Side-chain replacements in a nanobody directed at a bleomycin resistance protein

The surface covered by this nanobody was mainly the exposed face of one helix, together with a few neighbouring residues, on a bleomycin resistance protein from Alphaproteobacteria. All structures and effects on binding described here came from computation rather than experiment.

Target sequence: MLISTCGILPVRDLDVTAEFYTKLGFKETGRWTGSGYLIMVMDTVEVHFAHNPENDPATSQCAIYIRTDDVDTLSAHIETLGIPAEGFPRFKPAEDKSWEMRELHLLDPDGNLLRIGQFM

Starting nanobody sequence: EVQLVESGGGLVQAGGSLRLSCAASGSTFDIITIGWYRQAPGKQRVVVASILSDGSIYYSNSVKGRFTISRDNAKNTVYLQMNSLKPEDTAVYYCWLYKGSSKGYWGQGTQVTVSS

Predicted structure:
């Protein structure tokens, strides 16, 4: 029986990553500085980060999909962070999609895409 | 679990000032963000200003330099001082409070009308 899966996202600076995800509402639950690894958790959602100082946000193809029961509350919170619509990081507030999901889209400072969606 | 009561809205002439208040009651510990949105007629609700738990403050570009957000922790109250008001600032202003997860709270809104 497989039990769960977690994203492992490349990041240039664990401190920058921890600060960014903390402002989203994640909490740091583990860090291994010698091996360059970070774990952040929000509710039951666990995301891992691997240090990669050569990461290039402009060429990132890394993405995770997170399901939520209230995308609008999270979208409203993220909007208060003042993240611009272009660049790294960038934020697109929650909107209805043609595949019957209401989604927000967020790129972190390293170009990792978080698609956060709620069934319509 | 949290109730927000806004006050201080009204009618004011262009160039004037207003001070909005938002009193928070209930479970007001562990606040991540408190701030203000506004919704102009026929427009979407947009952020105006916010204070995060670490004390950092955000202002939208349309109000930066004219509006000041502040809070009084002893009274669980957040304020929006609005100076140099313009007709474009006419909107319903909403207090917003976020405690994480699905714990987001809106006030009922207070009308601000700026006449030319």
């Amino acid at each position: 029986m497989l039990i769960s899966t977690c994203g492992i996202l490349p990041v240039r600076d664990l401190d920058v990553t921890a600060e960014f995800y903390t402002k989203l509402g994640f909490k740091e639950t583990g860090r291994w500085t010698g091996s360059g690894y970070l774990i952040m958790v929000m509710d039951t959602v666990e995301v891992h980060f691997a240090h990669n100082p050569e990461n290039d946000p402009a060429t990132s193809q890394c993405a995770i999909y997170i399901r939520t029961d209230d995308v609008d509350t999270l979208s409203a919170h993220i909007e208060t962070l003042g993240i611009p619509a272009e660049g790294f990081p960038r934020f697109k507030p929650a909107e209805d999609k043609s595949w019957e999901m209401r989604e927000l889209h967020l790129l972190d400072p390293d170009g990792n895409l978080l698609r956060i969606g709620q069934f319509m | 679990e949290v109730q927000l009561v806004e006050s201080g809205g009204g009618l004011v002439q262009a160039g004037g000032s207003l001070r909005l208040s938002c009193a928070a009651s209930g479970s007001t510990f562990d606040i991540i963000t408190i701030g203000w949105y506004r919704q102009a007629p026929g427009k979407q609700r947009v952020v105006v200003a916010s204070i995060l738990s670490d004390g950092s403050i955000y202002y939208s570009n349309s109000v930066k330099g004219r509006f000041t957000i502040s809070r009084d922790n002893a009274k669980n109250t957040v304020y929006l001082q609005m100076n140099s008001l313009k007709p474009e600032d006419t909107a319903v202003y909403y207090c917003w409070l976020y405690k994480g997860s699905s714990k987001g709270y809106w006030g009922q809104g207070t009308q601000v009308t700026v006449s030319s």

Residues are numbered sequentially along each chain, not by an antibody numbering scheme. The target helix presented Thr73, Leu74, Ala76, His77, Glu79, Thr80 and Leu81. Nearby lay Lys23 in a helix, Lys27 and Met42 in strands, and Asp43 and Gly82 in loops. The starting binder met this surface with its three complementarity-determining loops (CDR1, CDR2 and CDR3) and with framework residues Tyr37 and Val47. Each variant was made from, and compared with, the best design so far, called the reference.

1. With leucine 52 to histidine, tyrosine 58 to asparagine and tyrosine 98 to phenylalanine introduced, the predicted affinity for the target rose. In CDR2, Leu52 had rested against target Lys23 and Leu81, and Tyr58 against Gly82. His52 and Asn58 both hydrogen-bonded to the backbone of target Thr80, and His52 also lay against Thr80 and Leu81. Backbone carbonyls near the end of a helix often lack partners, which may suit such donors. In CDR3, Phe98 kept the tyrosine's contacts with target Thr73 and His77 and added the nonpolar Met42 and Leu74. Elsewhere, binder Asp54 gained a salt bridge to target Lys23, while binder Ser102 gave up target Asp69 and took over the hydrogen bond to Asp43 from Ser101. No single replacement could be credited, and all three entered the reference.

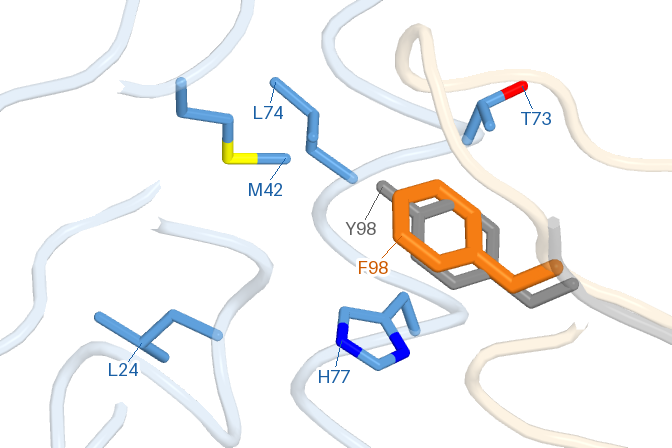
Tyrosine 98 to phenylalanine beside target Met42, Thr73, Leu74 and His77, with the old side chain gray, the new one orange and target residues blue. Each close-up shows one of several predicted models, with close polar atoms joined by dashes; only those that persist from model to model count as bonds in the text.

2. Modelling lysine 103 to tyrosine suggested much poorer binding to the target. This CDR3 position only grazed target Thr73 with either side chain. The replacement exchanged a flexible, charged group for an aromatic ring, but the contacts did not explain so large a loss. Lys103 was retained.

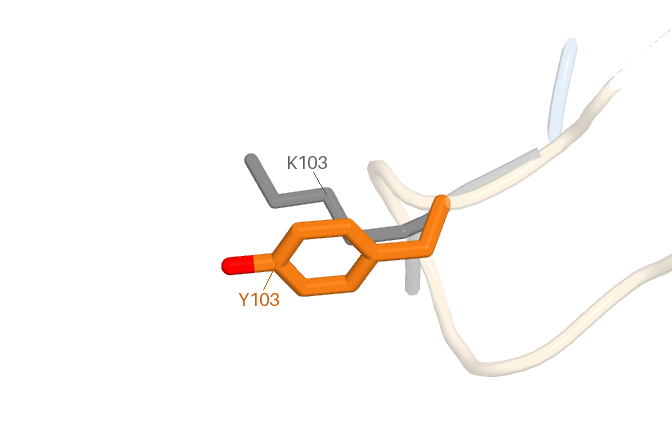
Lysine 103 to tyrosine, with no target residue close enough to be drawn.

3. Once threonine 33 was changed to histidine, the computed interaction with the target was severely undermined. Thr33, in CDR1, had hydrogen-bonded to target His77 and sat against Thr80, whereas the variant could not be placed reliably on the target. An imidazole ring is much larger than a threonine side chain and probably found too little room against the helix. The reference was unchanged.

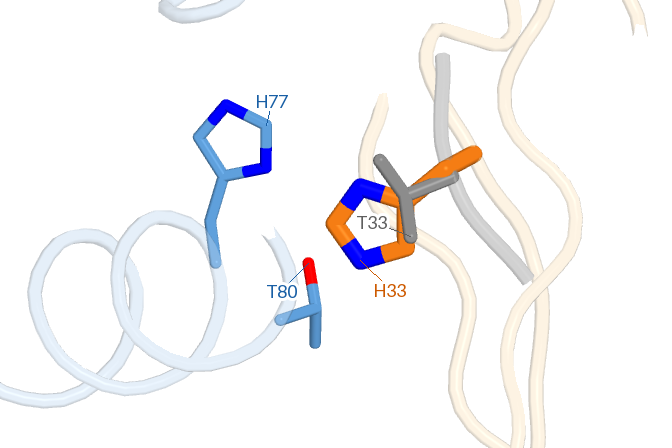
Threonine 33 to histidine, shown with target His77 and Thr80.

4. With tryptophan 96 to lysine in place, the binder was predicted to underperform the reference by a wide margin. The indole of Trp96, in CDR3, had covered target Thr73, Ala76 and His77, and without it no dependable binding geometry emerged. Lysine offers no comparable flat surface, and its charge is costly to bury, so it was presumably a poor match for this patch. Trp96 stayed.

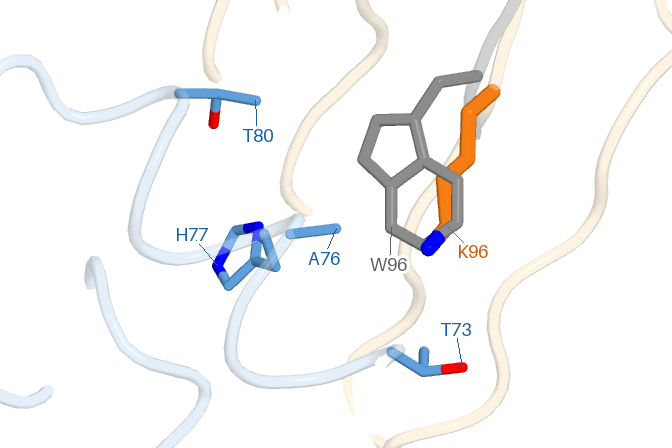
Tryptophan 96 to lysine near target Thr73, Ala76, His77 and Thr80.

5. In this binder, histidine 52 to valine, tryptophan 96 to asparagine and phenylalanine 98 to asparagine together sharply reduced predicted binding. The arrangement of the complex became uncertain. Valine could not supply the hydrogen bond from His52 to the backbone of target Thr80, and two small amides replaced the rings that had covered Met42, Thr73, Leu74, Ala76 and His77. Losing that aromatic cover was a plausible cause, although the three effects could not be separated. None was kept.

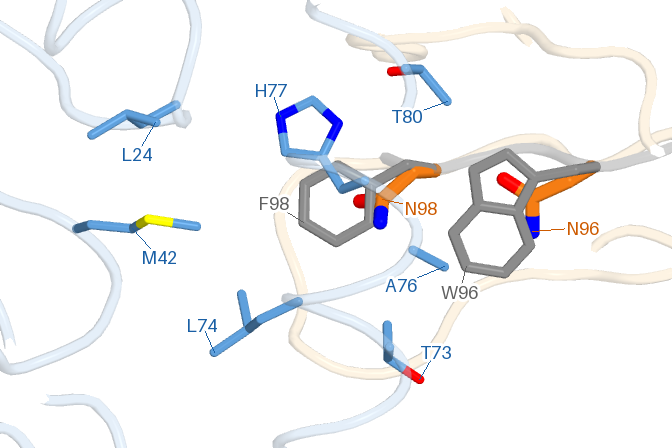
Phenylalanine 98 and tryptophan 96, each to asparagine, laid onto the earlier design's pose near target Met42, Thr73, Leu74, Ala76 and His77.

6. With aspartate 54 to phenylalanine, asparagine 58 to arginine and serine 102 to arginine introduced, the expected affinity fell steeply. The original residues had each made a polar contact with the target: Asp54 with Lys23, Asn58 with the Thr80 backbone and Ser102 with Asp43. All three replacements were much bulkier, and the variant had no trustworthy docked position. Arginine can in principle pair with an aspartate such as Asp43, but no such pairing could be established here. The set was discarded.

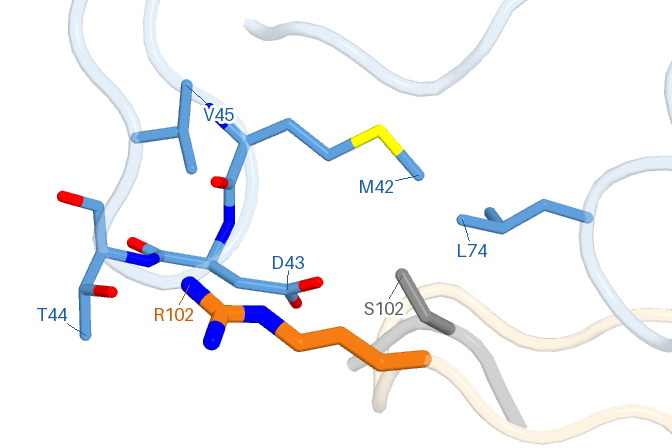
Serine 102 to arginine, laid onto the earlier design's pose near target Met42, Asp43 and Leu74.

7. Evaluating histidine 52 to methionine suggested poorer binding. Met52 lay against target Lys23 and Leu81, as the original leucine had, and could not make the histidine's hydrogen bond to the Thr80 backbone. The salt bridge from binder Asp54 to target Lys23 and the contact of binder Phe98 with target Met42 also disappeared, and the bond to target Asp43 passed from Ser102 back to Ser101. This single replacement implied that a hydrogen-bonding ring served position 52 better than a nonpolar chain. His52 remained.

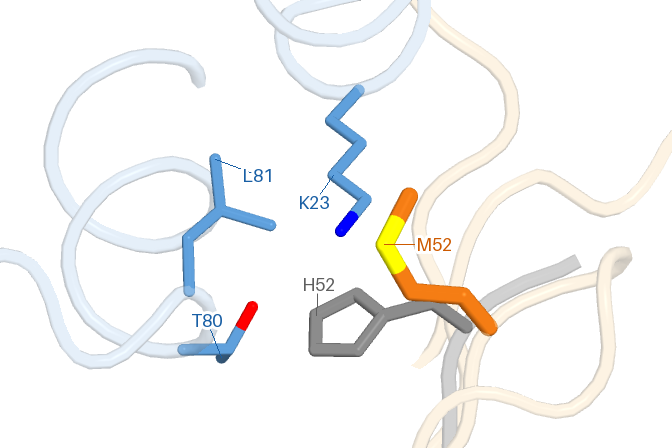
Histidine 52 to methionine beside target Lys23, Thr80 and Leu81.

8. Once isoleucine 32 was changed to leucine, the modelled interaction was strengthened. Ile32, in CDR1, had only brushed target Lys23, Gly25 and His77, whereas Leu32 settled against His77. The two side chains are isomers, so shape was the likely explanation: leucine branches one carbon farther from the backbone and may have met the histidine ring more fully. This variant became the reference.

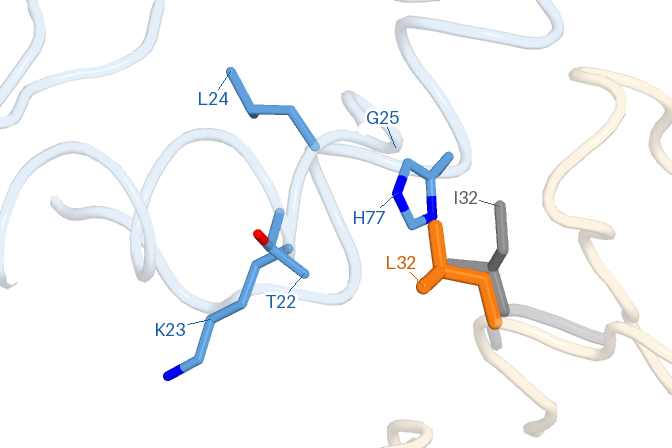
Isoleucine 32 to leucine among target Lys23, Gly25 and His77.

9. With threonine 33 to aspartate in place, the binder roughly matched the reference in predicted binding. In the reference, Thr33 now simply rested on target His77. Asp33 kept that contact and also touched and hydrogen-bonded to Thr80. Binder Asp30 gained a salt bridge to target Lys27, while Asp54 lost its bridge to Lys23. The gains and losses may have cancelled, and the replacement was not adopted.

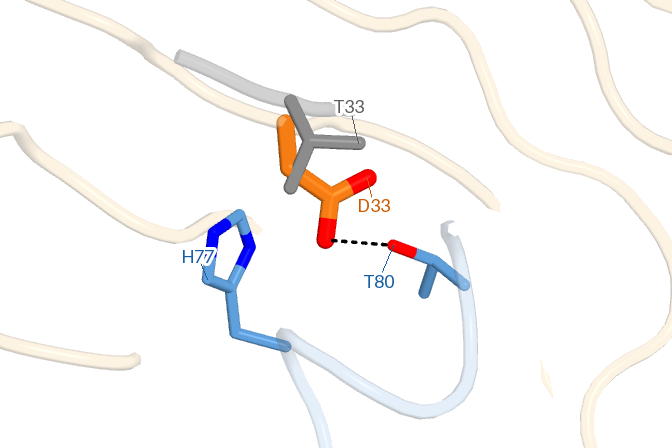
Threonine 33 to aspartate, shown with target His77 and Thr80.

10. Serine 56 to tyrosine, combined with phenylalanine 98 to tyrosine, reduced computed binding. Ser56, in CDR2, had made no consistent contact, whereas Tyr56 lay against target Leu81 and hydrogen-bonded to its backbone. Tyr98, however, kept only Thr73 and His77, losing Met42 and Leu74 and so repeating the pattern of the starting design. Binder Thr33 regained its hydrogen bond to target His77, and the Asp54 salt bridge was lost. A hydroxyl at position 98 may have been unwelcome beside nonpolar residues, but this variant did not isolate its effect. Neither replacement was kept.

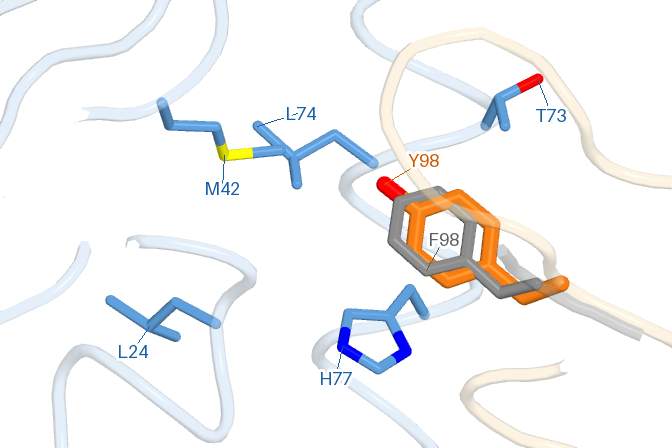
Phenylalanine 98 to tyrosine beside target Met42, Thr73, Leu74 and His77.

11. With threonine 33 to aspartate and serine 50 to alanine introduced together, the predicted affinity rose. Where Thr33 had only leaned on target His77, Asp33 contacted and hydrogen-bonded to both His77 and Thr80. Ala50, in CDR2, still touched Thr80 but lacked the serine's hydrogen bond to its backbone, and the Asp54 salt bridge was again absent. Because Asp33 alone had been neutral in variant 9, the alanine made the difference, at least in the presence of Asp33. Removing the hydroxyl may have eased polar crowding around Thr80. Both replacements passed into the reference.

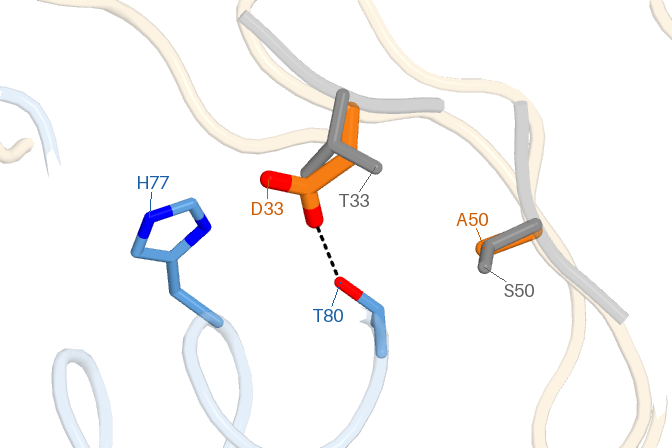
Threonine 33 to aspartate and serine 50 to alanine near target His77 and Thr80.

12. Modelling phenylalanine 98 to isoleucine with lysine 103 to arginine suggested far poorer binding. Phe98 had contacted target Met42, Thr73 and His77, and Lys103 had scarcely reached Thr73. The variant yielded no convincing complex. Although the replacements preserved hydrophobicity and charge, respectively, a branched isoleucine may have been unable to stand in for a flat ring. Position 103 had also proved sensitive in variant 2, so either change could have been responsible. The reference stood.

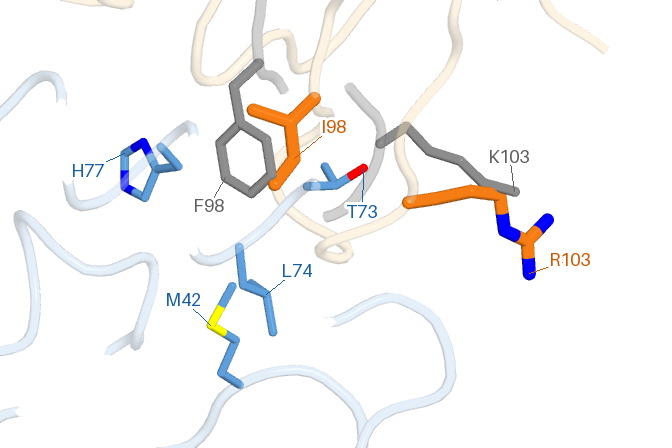
Phenylalanine 98 to isoleucine and lysine 103 to arginine, with target Met42, Thr73, Leu74 and His77.

13. Once phenylalanine 29 was changed to serine, the predicted interaction was strengthened. Neither side chain at this CDR1 position made lasting contact with the target. The one new contact was a backbone hydrogen bond between binder Val47, in the framework, and target Glu79. Removing the ring may have altered the loop or the seating of the binder, but direct contacts did not account for the gain. Ser29 was carried forward.

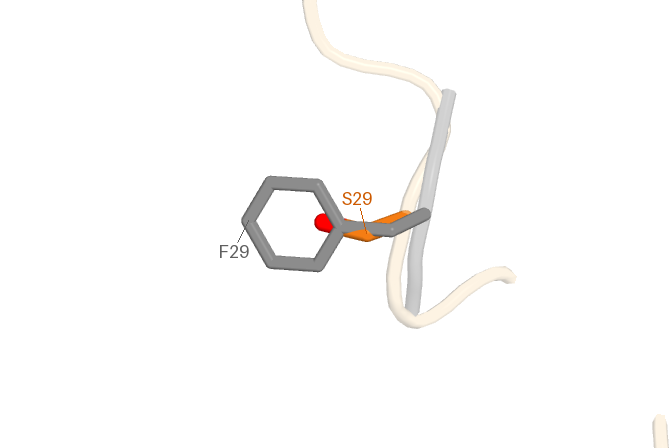
Phenylalanine 29 to serine, with no target residue near enough to be shown.

14. With aspartate 33 to glutamate in place, the binder was expected to underperform the reference greatly. Glu33 preserved the hydrogen bonds to target His77 and Thr80 and even added packing against His77. However, binder Leu32 lost its contact with His77, and the bond to target Asp43 shifted from Ser102 to Ser101. The extra methylene group may have displaced neighbouring residues. Together with the histidine of variant 3, this pointed to a size limit at position 33, and Asp33 was retained.

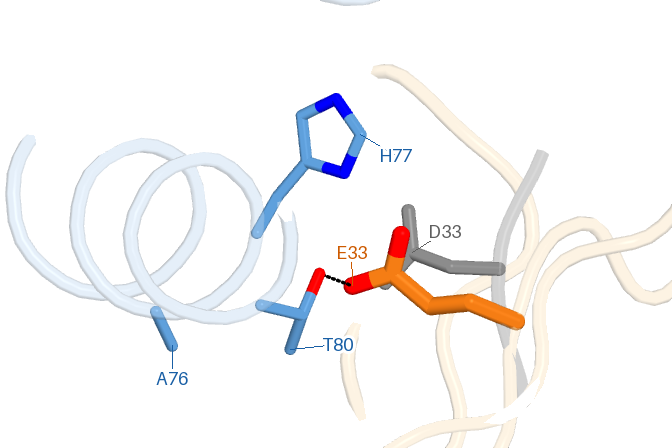
Aspartate 33 to glutamate beside target Ala76, His77 and Thr80.

15. In this binder, serine 102 to threonine reduced modelled binding. Ser102, in CDR3, had hydrogen-bonded to target Asp43, whereas Thr102 lay against Leu74 instead. Binder Leu32 also lost its contact with target His77. The added methyl group probably turned the residue away from the carboxylate, for a nonpolar contact that did not compensate. Ser102 stayed.

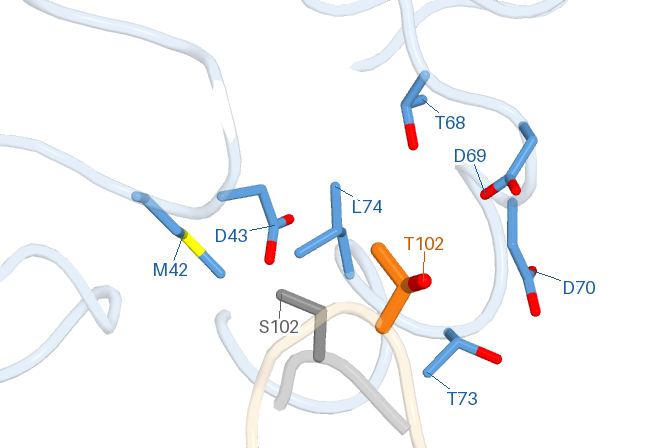
Serine 102 to threonine near target Met42, Asp43, Asp69 and Leu74.

16. With leucine 32 to isoleucine and asparagine 58 to tyrosine introduced, both returns to starting residues, the computed affinity fell. Ile32 retained only a glancing contact with target His77. Tyr58 rested on target Thr80 and Gly82 but lacked the asparagine's hydrogen bond to the Thr80 backbone. Binder Asp33 and Tyr37 both lost their hold on Thr80 as well. The result agreed with the advantage of leucine in variant 8, so the separate cost of Tyr58 remained unknown. Both reversions were rejected.

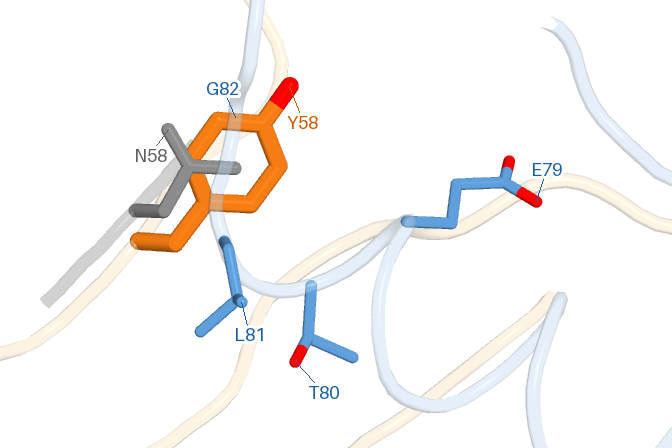
Asparagine 58 to tyrosine beside target Glu79, Thr80, Leu81 and Gly82.

17. Evaluating aspartate 30 to tryptophan, aspartate 33 to serine and phenylalanine 98 to glutamine together suggested much poorer binding. Asp30, in CDR1, had been only marginally in touch with target Lys27, but Asp33 had hydrogen-bonded to His77 and Thr80, and Phe98 had covered Thr73, Leu74 and His77. The variant's position on the target could not be determined with confidence. Losing both the carboxylate and the ring around His77 was a likely cause, though the bulky Trp30 may have contributed. The reference was kept.

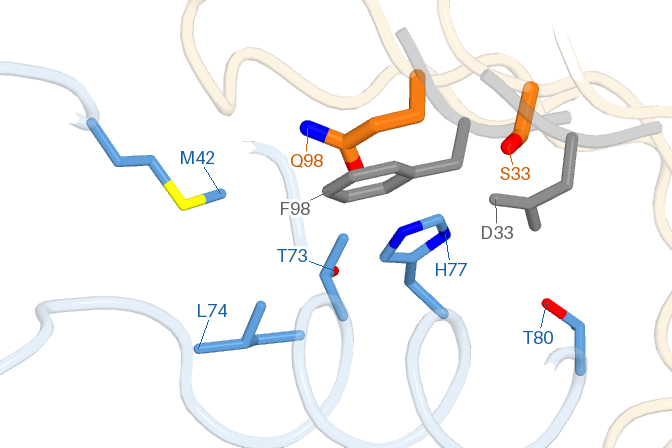
Phenylalanine 98 to glutamine and aspartate 33 to serine, with target Met42, Thr73, Leu74, His77 and Thr80.

The best design was variant 13, which carried Ser29, Leu32, Asp33, Ala50, His52, Asn58 and Phe98 in place of the starting residues. Its interface was modelled with confidence, and it was predicted to bind far better than the starting nanobody.

Final nanobody sequence: EVQLVESGGGLVQAGGSLRLSCAASGSTSDILDIGWYRQAPGKQRVVVAAIHSDGSINYSNSVKGRFTISRDNAKNTVYLQMNSLKPEDTAVYYCWLFKGSSKGYWGQGTQVTVSS

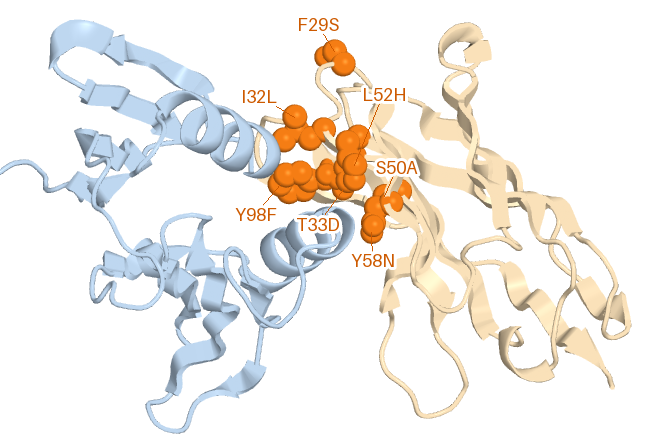
The whole final complex, with the target pale blue, the binder pale orange and the side chains that differ from the start as orange spheres.

Overall, the predictions favored a binder that covered the target helix with aromatic rings at one end and well-placed polar groups at the other. Binder Trp96 and Phe98 lay over target Thr73, Leu74, Ala76 and His77, supported by Leu32 on His77 and framework Trp106 on Ala76. A short carboxylate at position 33, paired with alanine at 50, linked target His77 and Thr80, while the donors His52 and Asn58 engaged the Thr80 backbone. Framework Tyr37 and Val47 held the region of target Ala76, Glu79 and Thr80, and a small hydroxyl at 102 reached Asp43. Away from the contacts, serine was preferred to phenylalanine at 29, and the salt bridge to target Lys23 was dispensable.

The predictions disfavored the larger histidine and glutamate at 33, methionine at 52, threonine at 102 and tyrosine in place of Lys103. Every variant lacking an aromatic ring at 96 or 98 was also predicted to bind far worse, although only the replacement of Trp96 was examined alone.